The target was the RNA polymerase sigma-70 factor from Sphingobacterium.

Target sequence: MNAVDSDKVLFAKYYRSLCYFAMQMVRDESLAEDLAQDAFVTYFQQRGSLSGEEKAIKSFLYATVKYAVYNLNRKSKTVEKFWQRSGYQESDDIDYEHQVIRAEFMAAIYATLSTLPEGCQRVMTMTYIDGFTNEEIAEQLKISLNTIKTQKKRGLHVLRSKLRPDYFSIIFAWFLIA

Starting binder sequence: DDDDDDDDAERGRRMSYLYLFFAQLREEKRAWRAAHGDGADGPIYLQLFTPDEIDRILDALRASPAFRAFVAA

Co-folded model of the target and the binder:
């Protein structure tokens, strides 16, 4: 068993969700990617002294990004003045965990989109991420409006089939719904 | 060791996070519909759950003993 192979699996699993988590706070894609990458660098440097349990690793990665953003906001002279005047405080645990759940939801959506056949993936991305109309997609891809509707139906079916049961199972297992 | 009490509080806290997530999702679906009409496509994350499914999830969360205990505290 190779620690590098375990590290690659961990990176593939959490990198995109960490990027979306950071994006919610900094609203700068390049900075968000740097923060997510830096969190992994920090983890790899310290993993010998950390729990190997995946839940602990996940918590460490998200906390590292949160701390880095907090320090960026606190050290910025303009941002520091804004926080002081507005009365802004670091988010409570509810805002933090809500942002984590949302980031993981978005990462799961994009991961599932990447498994679709290329034509389906392209239509879904153009519609829902890039915001093109059906008419614009038809013109750019040289396909009929009916084909576009069929590909969107196919893509949504896959997303719902893979994501809704997983989210229901996770939610109910966590809550032990009586 | 009273880890069971901490586990119940943590479970209720996690349920409140999920409640906020689905409540916000429901509100974003309503706002999109109001702004763009019933037939307009919206962001992909609004397409995965129907309003009825979201309402069922929110009702289940509100009925949970761990969630109710957390909110009361």
């Amino acid at each position: 068993m190779n620690a590098v192979d375990s590290d690659k699996v961990l990176f593939a699993k959490y990198y995109r969700s960490l990027c979306y988590f950071a994006m919610q706070m900094v609203r700068d894609e390049s900075l968000a990617e740097d923060l997510a990458q830096d969190a992994f660098v920090t983890y790899f440097q310290q993993r010998g002294s950390l729990s190997g349990e995946e839940k602990a690793i996940k918590s460490f990665l998200y906390a590292t990004v949160k701390y880095a953003v907090y320090n960026l906001n606190r050290k910025s002279k303009t941002v520091e003045k804004f926080w002081q005047r507005s009365g802004y405080q670091e988010s409570d645990d509810i805002d933090y965990e809500h942002q984590v759940i949302r980031a993981e939801f978005m990462a799961a959506i994009y991961a599932t989109l990447s498994t679709l056949p290329e034509g389906c993936q392209r239509v879904m991305t153009m519609t829902y991420i890039d915001g093109f109309t059906n008419e614009e997609i038809a013109e750019q891809l040289k396909i009929s409006l009916n084909t576009i509707k069929t590909q969107k139906k196919r893509g949504l079916h896959v997303l719902r089939s893979k994501l809704r049961p997983d989210y229901f199972s996770i939610i109910f297992a966590w809550f032990l719904i009586a | 060791d009273d880890d069971d009490d901490d586990d119940d509080a943590e479970r209720g806290r996690r349920m409140s996070y999920l409640y906020l997530f689905f409540a916000q999702l429901r509100e974003e679906k309503r706002a999109w519909r109001a702004a763009h009409g019933d037939g307009a496509d919206g962001p992909i994350y609004l397409q995965l759950f129907t309003p009825d499914e979201i309402d069922r999830i929110l009702d289940a969360l509100r009925a949970s003993p761990a969630f109710r205990a957390f909110v009361a505290a």

All structures and binding outcomes described here were predicted computationally, and none was measured in an experiment.

The first step, Q24->E/Y45->H in the binder, was computed to be favorable. E24 kept the glutamine's hydrogen bond to target H98 and added a salt bridge to target R102, so a negative charge plausibly suited this spot. H45 did what the tyrosine had done, hydrogen bonding to target R102 and lying against F105 and M106. Contacts also shifted along the binder's first helix, and neither substitution could be credited alone. This design became the reference.

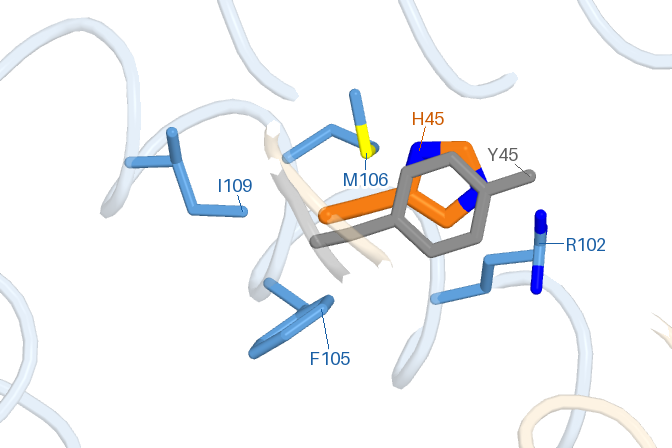
Binder Y45->H near target R102, F105, M106 and I109, with the old side chain in gray, the new one in orange and target residues in blue. The close-ups each come from a single predicted structure, whose polar contacts are dashed; the text counts only contacts that most of the models share.

F21->Y/A60->V was computed to be strongly unfavorable, and the variant could not be placed reliably on the target. Binder F21 had rested against target I101, R102 and F105, while A60 had only grazed target I171. A hydroxyl may have been hard to accommodate among those side chains, or the branched valine may have disturbed the binder's second helix. The reference stood.

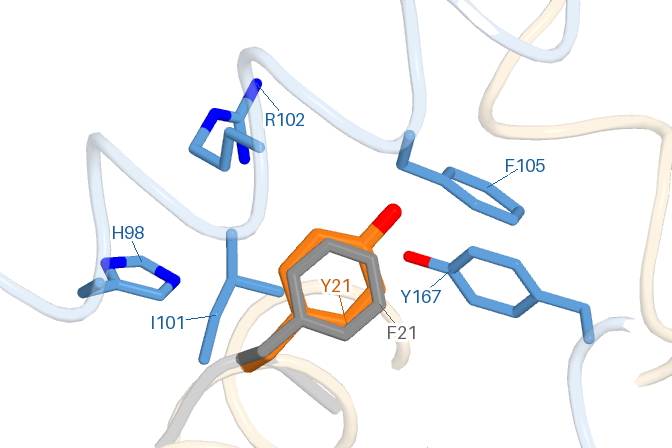
Binder F21->Y with target H98, I101, R102, F105 and Y167.

The next step, L18->Y/F70->Y, was computed to be favorable. Binder L18 had touched only target I101, whereas the tyrosine also reached Y167, I170 and W174. Its broad ring appeared to fill this aromatic and aliphatic patch more fully. Binder Y70 met target I94, where the phenylalanine had made no lasting contact, so it too may have contributed. Both tyrosines were carried into the new reference.

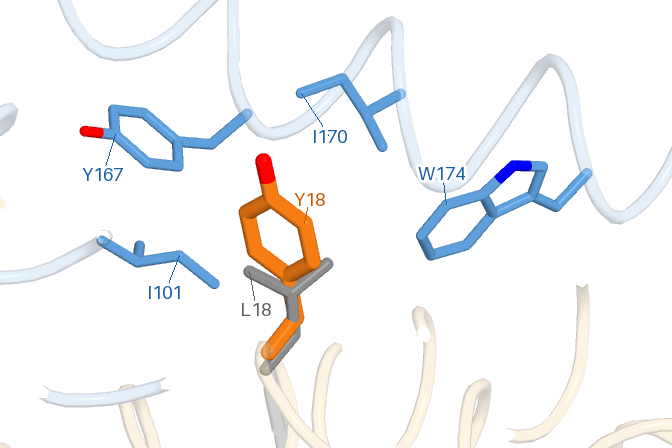
Binder L18->Y with target I101, Y167, I170 and W174.

For L20->S/E53->L, the computed effect was unfavorable. Binder L20 had covered target I94 and H98, and the small serine retained only H98. Binder L53 still lay against target F168 and packed on R164, but it could not form the glutamate's salt bridge to that arginine. Lost nonpolar cover and lost charge pairing were both plausible costs, and the pair was discarded.

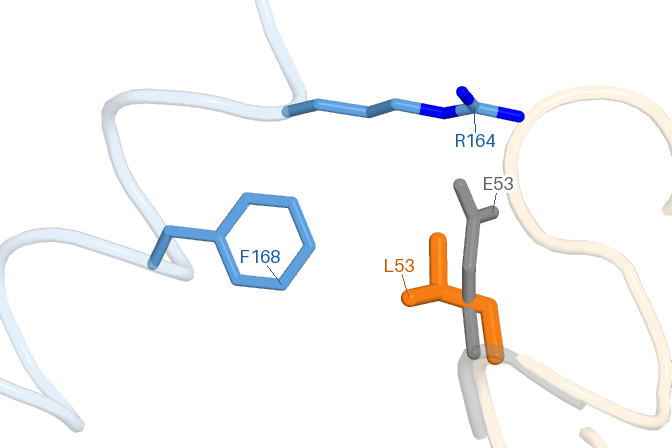
Binder E53->L with target R164 and F168.

Y18->L/H45->Q was computed to be unfavorable by a wide margin and was also dropped. Back as a leucine, binder position 18 touched target Y167 and I171 but gave up I101, I170 and W174. Binder Q45 stayed on target F105 and M106 without the hydrogen bond to R102. The result was consistent with a preference for rings at both positions, though it did not show which mattered more.

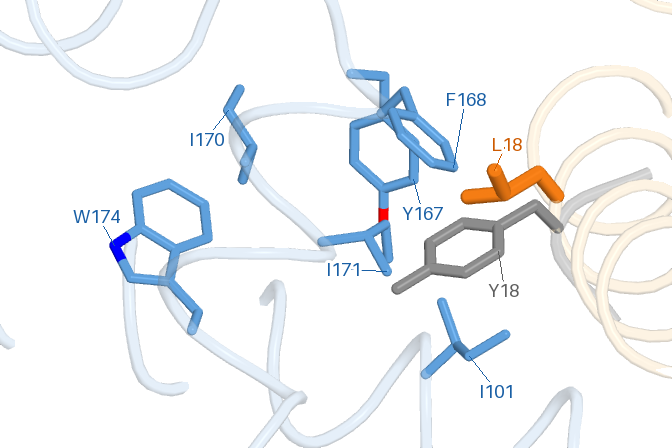
Binder Y18->L with target I101, Y167, F168, I170, I171 and W174.

The step L20->Q/F22->A was likewise computed to be unfavorable, leaving the reference unchanged. Glutamine at binder position 20, like serine before it, kept target H98 and lost I94. Cutting binder F22 to alanine removed its contact with target Y167. Binder Y18 also came away from target W174, and binder F21 from target Y167, suggesting that these neighboring rings helped position one another.

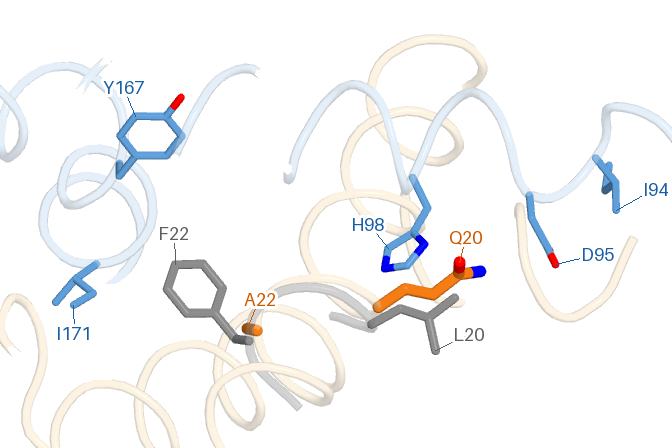
Binder L20->Q/F22->A with target I94, D95, H98, Y167 and I171.

Y17->N/P51->A was computed to be favorable and gave a new reference. Binder Y17 had lain across target I94, E97 and I101. The smaller asparagine kept I94 and E97, exchanged I101 for H98, and hydrogen bonded to the H98 backbone. Nearby, binder R13 gained a salt bridge to target E97, and binder F22 reached target I171. Position 51 made no lasting target contact as either residue, so any benefit from alanine was probably indirect, perhaps through the binder's second helix.

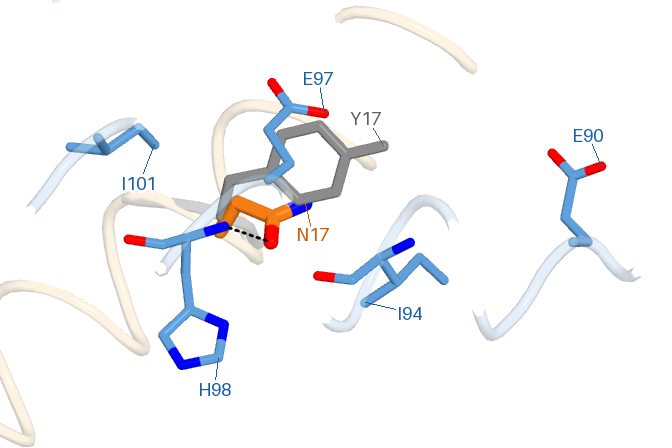
Binder Y17->N with target E90, I94, E97, H98 and I101.

With M15->L/L48->I, the computed outcome was neutral, and neither substitution was kept. Binder L15 leaned on target W174 just as methionine had. Binder I48 retained the leucine's contacts with target F105, I109, L159 and L163 and added a backbone hydrogen bond to R164. This hydrophobic pocket seemed to accept either isomer.

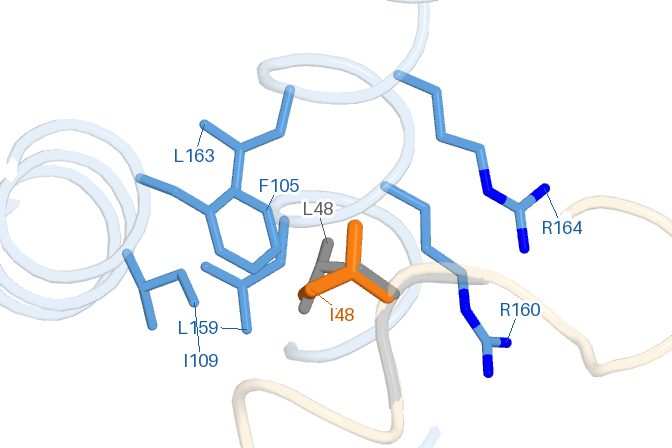
Binder L48->I with target F105, I109, L159, R160, L163 and R164.

F21->I/E53->M was computed to be highly unfavorable. The ring of binder F21 had spanned target I101, R102, F105 and Y167, while isoleucine reached only H98 and I101. Methionine at binder position 53 lost the salt bridge to target R164 and hardly touched the target. Binder Y18 and F22 also left target Y167, and binder N17 lost its hydrogen bond. New contacts from the binder's loop apparently did not compensate, and the reference was retained.

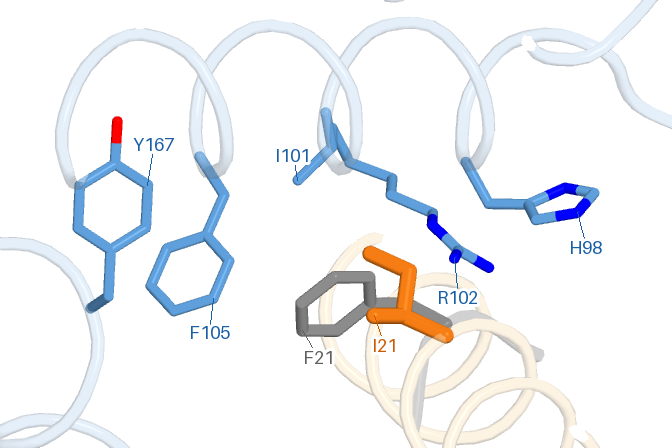
Binder F21->I with target H98, I101, R102, F105 and Y167.

The computed effect of Y18->H/F22->R was also strongly unfavorable, with no dependable bound arrangement emerging. In the reference, binder Y18 and F22 together covered target I101, Y167, I171 and W174. A smaller, more polar ring and a charged side chain were probably a poor match for this largely nonpolar surface. Neither was carried forward.

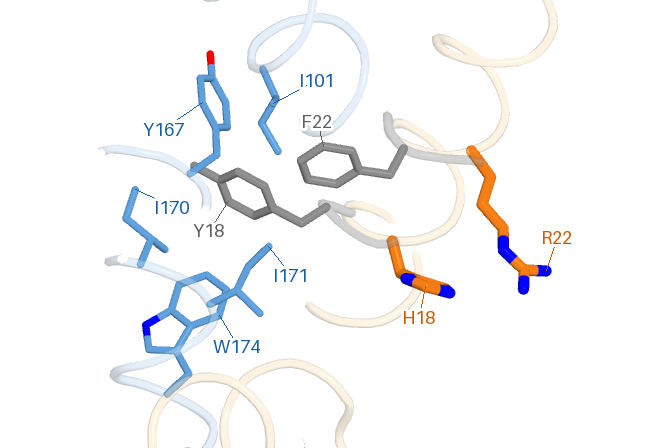
Binder Y18->H/F22->R, with the variant overlaid on the earlier design's pose, near target I101, Y167, I170, I171 and W174.

M15->F/Q47->M was computed to make little difference, so the reference stayed. Binder F15 still touched only target W174. Binder M47 reproduced the glutamine's packing on target Y128 and L156 and its backbone hydrogen bond to R160. A bond made through the main chain can survive a change of side chain, which may explain the tolerance here.

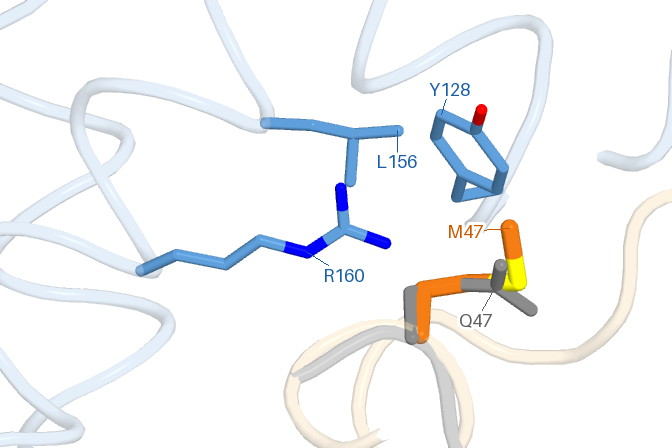
Binder Q47->M with target Y128, L156 and R160.

R14->Q/I44->V was computed to be neutral as well and was not adopted. Binder Q14 packed on target W174 as arginine had, suggesting that the charge was dispensable. The shorter binder V44 kept target Y128 but lost I109 and L159. Meanwhile binder A60 gained contact with target F175, and binder L61 with target W174, which may have offset the loss.

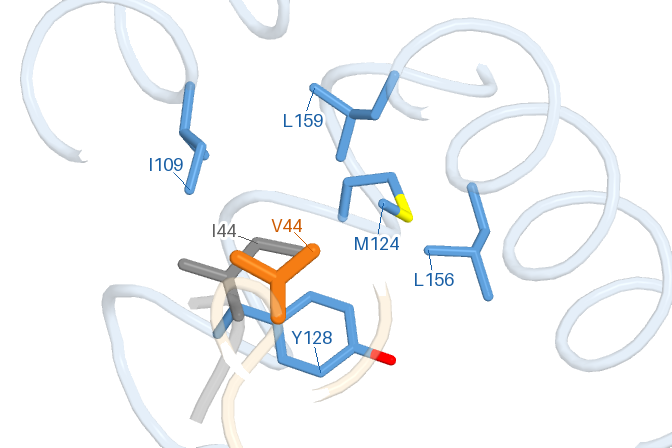
Binder I44->V with target I109, M124, Y128, L156 and L159.

For E10->Q/I44->L, the computed change was again negligible. Binder Q10 lost the glutamate's salt bridge to target K55. Binder L44 kept the isoleucine's partners and extended to target L113 and M124, while binder D41 and Q47 stopped packing on target Y128, with Q47 hydrogen bonding to it instead. Gains and losses may have cancelled, or each may have mattered little. The reference held.

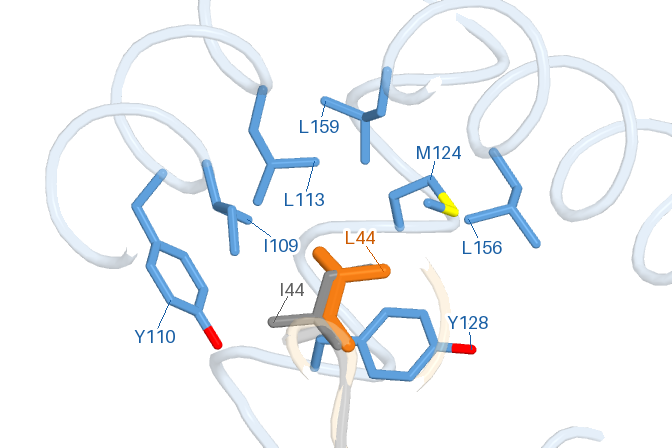
Binder I44->L with target I109, Y110, L113, M124, Y128, L156 and L159.

E24->Y/L48->Q was computed to be very unfavorable and left the binder's placement uncertain, so it was rejected. Binder E24 had by then been only brushing target H98 and R102, whereas binder L48 had sat among target F105, I109, L159 and L163. Putting a polar amide in that pocket was the likelier cause, although the bulky tyrosine could not be ruled out.

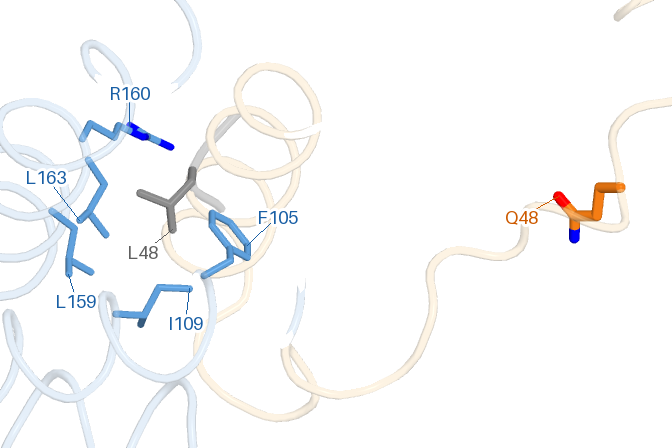
Binder L48->Q, with the variant overlaid on the earlier design's pose, near target F105, I109, L159, R160 and L163.

The step M15->I/N17->W was computed to be neutral and did not replace the reference. Binder I15 maintained the contact with target W174. Binder W17 packed on target E97 and I101, giving up I94, H98 and the backbone hydrogen bond, and binder R13 lost its salt bridge to target E97. The large ring may have made up for these losses, so the polar contacts did not appear essential.

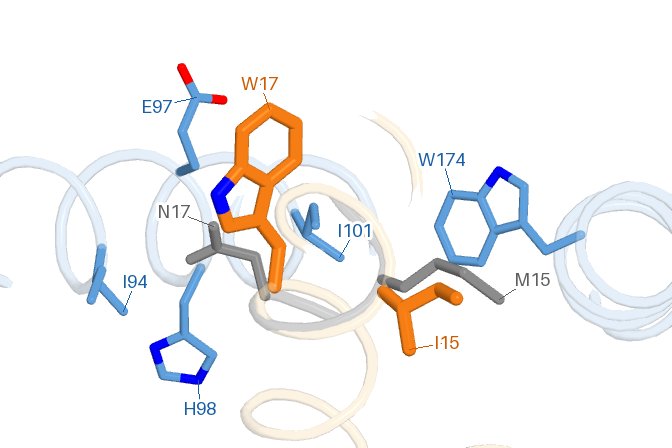
Binder M15->I/N17->W with target I94, E97, H98, I101 and W174.

The best design overall carried Y17->N/L18->Y/Q24->E/Y45->H/P51->A/F70->Y. It was computed to be far more favorable than the starting binder, and its interface was predicted with confidence.

Final binder sequence: DDDDDDDDAERGRRMSNYYLFFAELREEKRAWRAAHGDGADGPIHLQLFTADEIDRILDALRASPAFRAYVAA

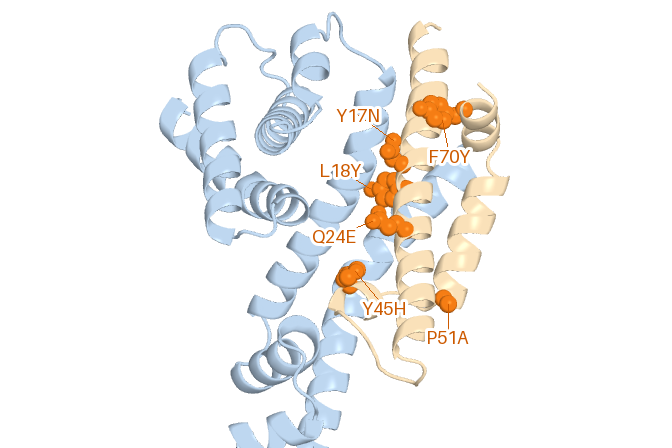
The whole final complex, with the target in pale blue, the binder in pale orange and side chains that differ from the start as orange spheres.

Taken together, the predictions favored a binder that covered the target's hydrophobic helical surface with an aromatic cluster and a nonpolar loop. The cluster comprised binder Y18, F21 and F22, facing target I101, F105, Y167, I171 and W174. In the loop, binder position 48 suited leucine or isoleucine against target F105, I109, L159 and L163, and binder F49 lay alongside on target F105, Y167 and F168. Leucine was preferred at binder position 20, beside target H98. Around this core, the favored designs had a ring at binder position 45 that could hydrogen bond to target R102, and glutamates at binder positions 28 and 53 paired with target R102 and R164, although position 28 was never varied.

There was more freedom at binder positions 15 and 44, which accepted several hydrophobic side chains, and at 14, 17 and 47. Because substitutions came in pairs, the warnings remained inferences. The predictions argued against shrinking the aromatic cluster or making it more polar, even by a hydroxyl at binder position 21, against polar side chains at binder positions 20 and 48, and against giving up the polar contacts that binder positions 45 and 53 made with the target's arginines.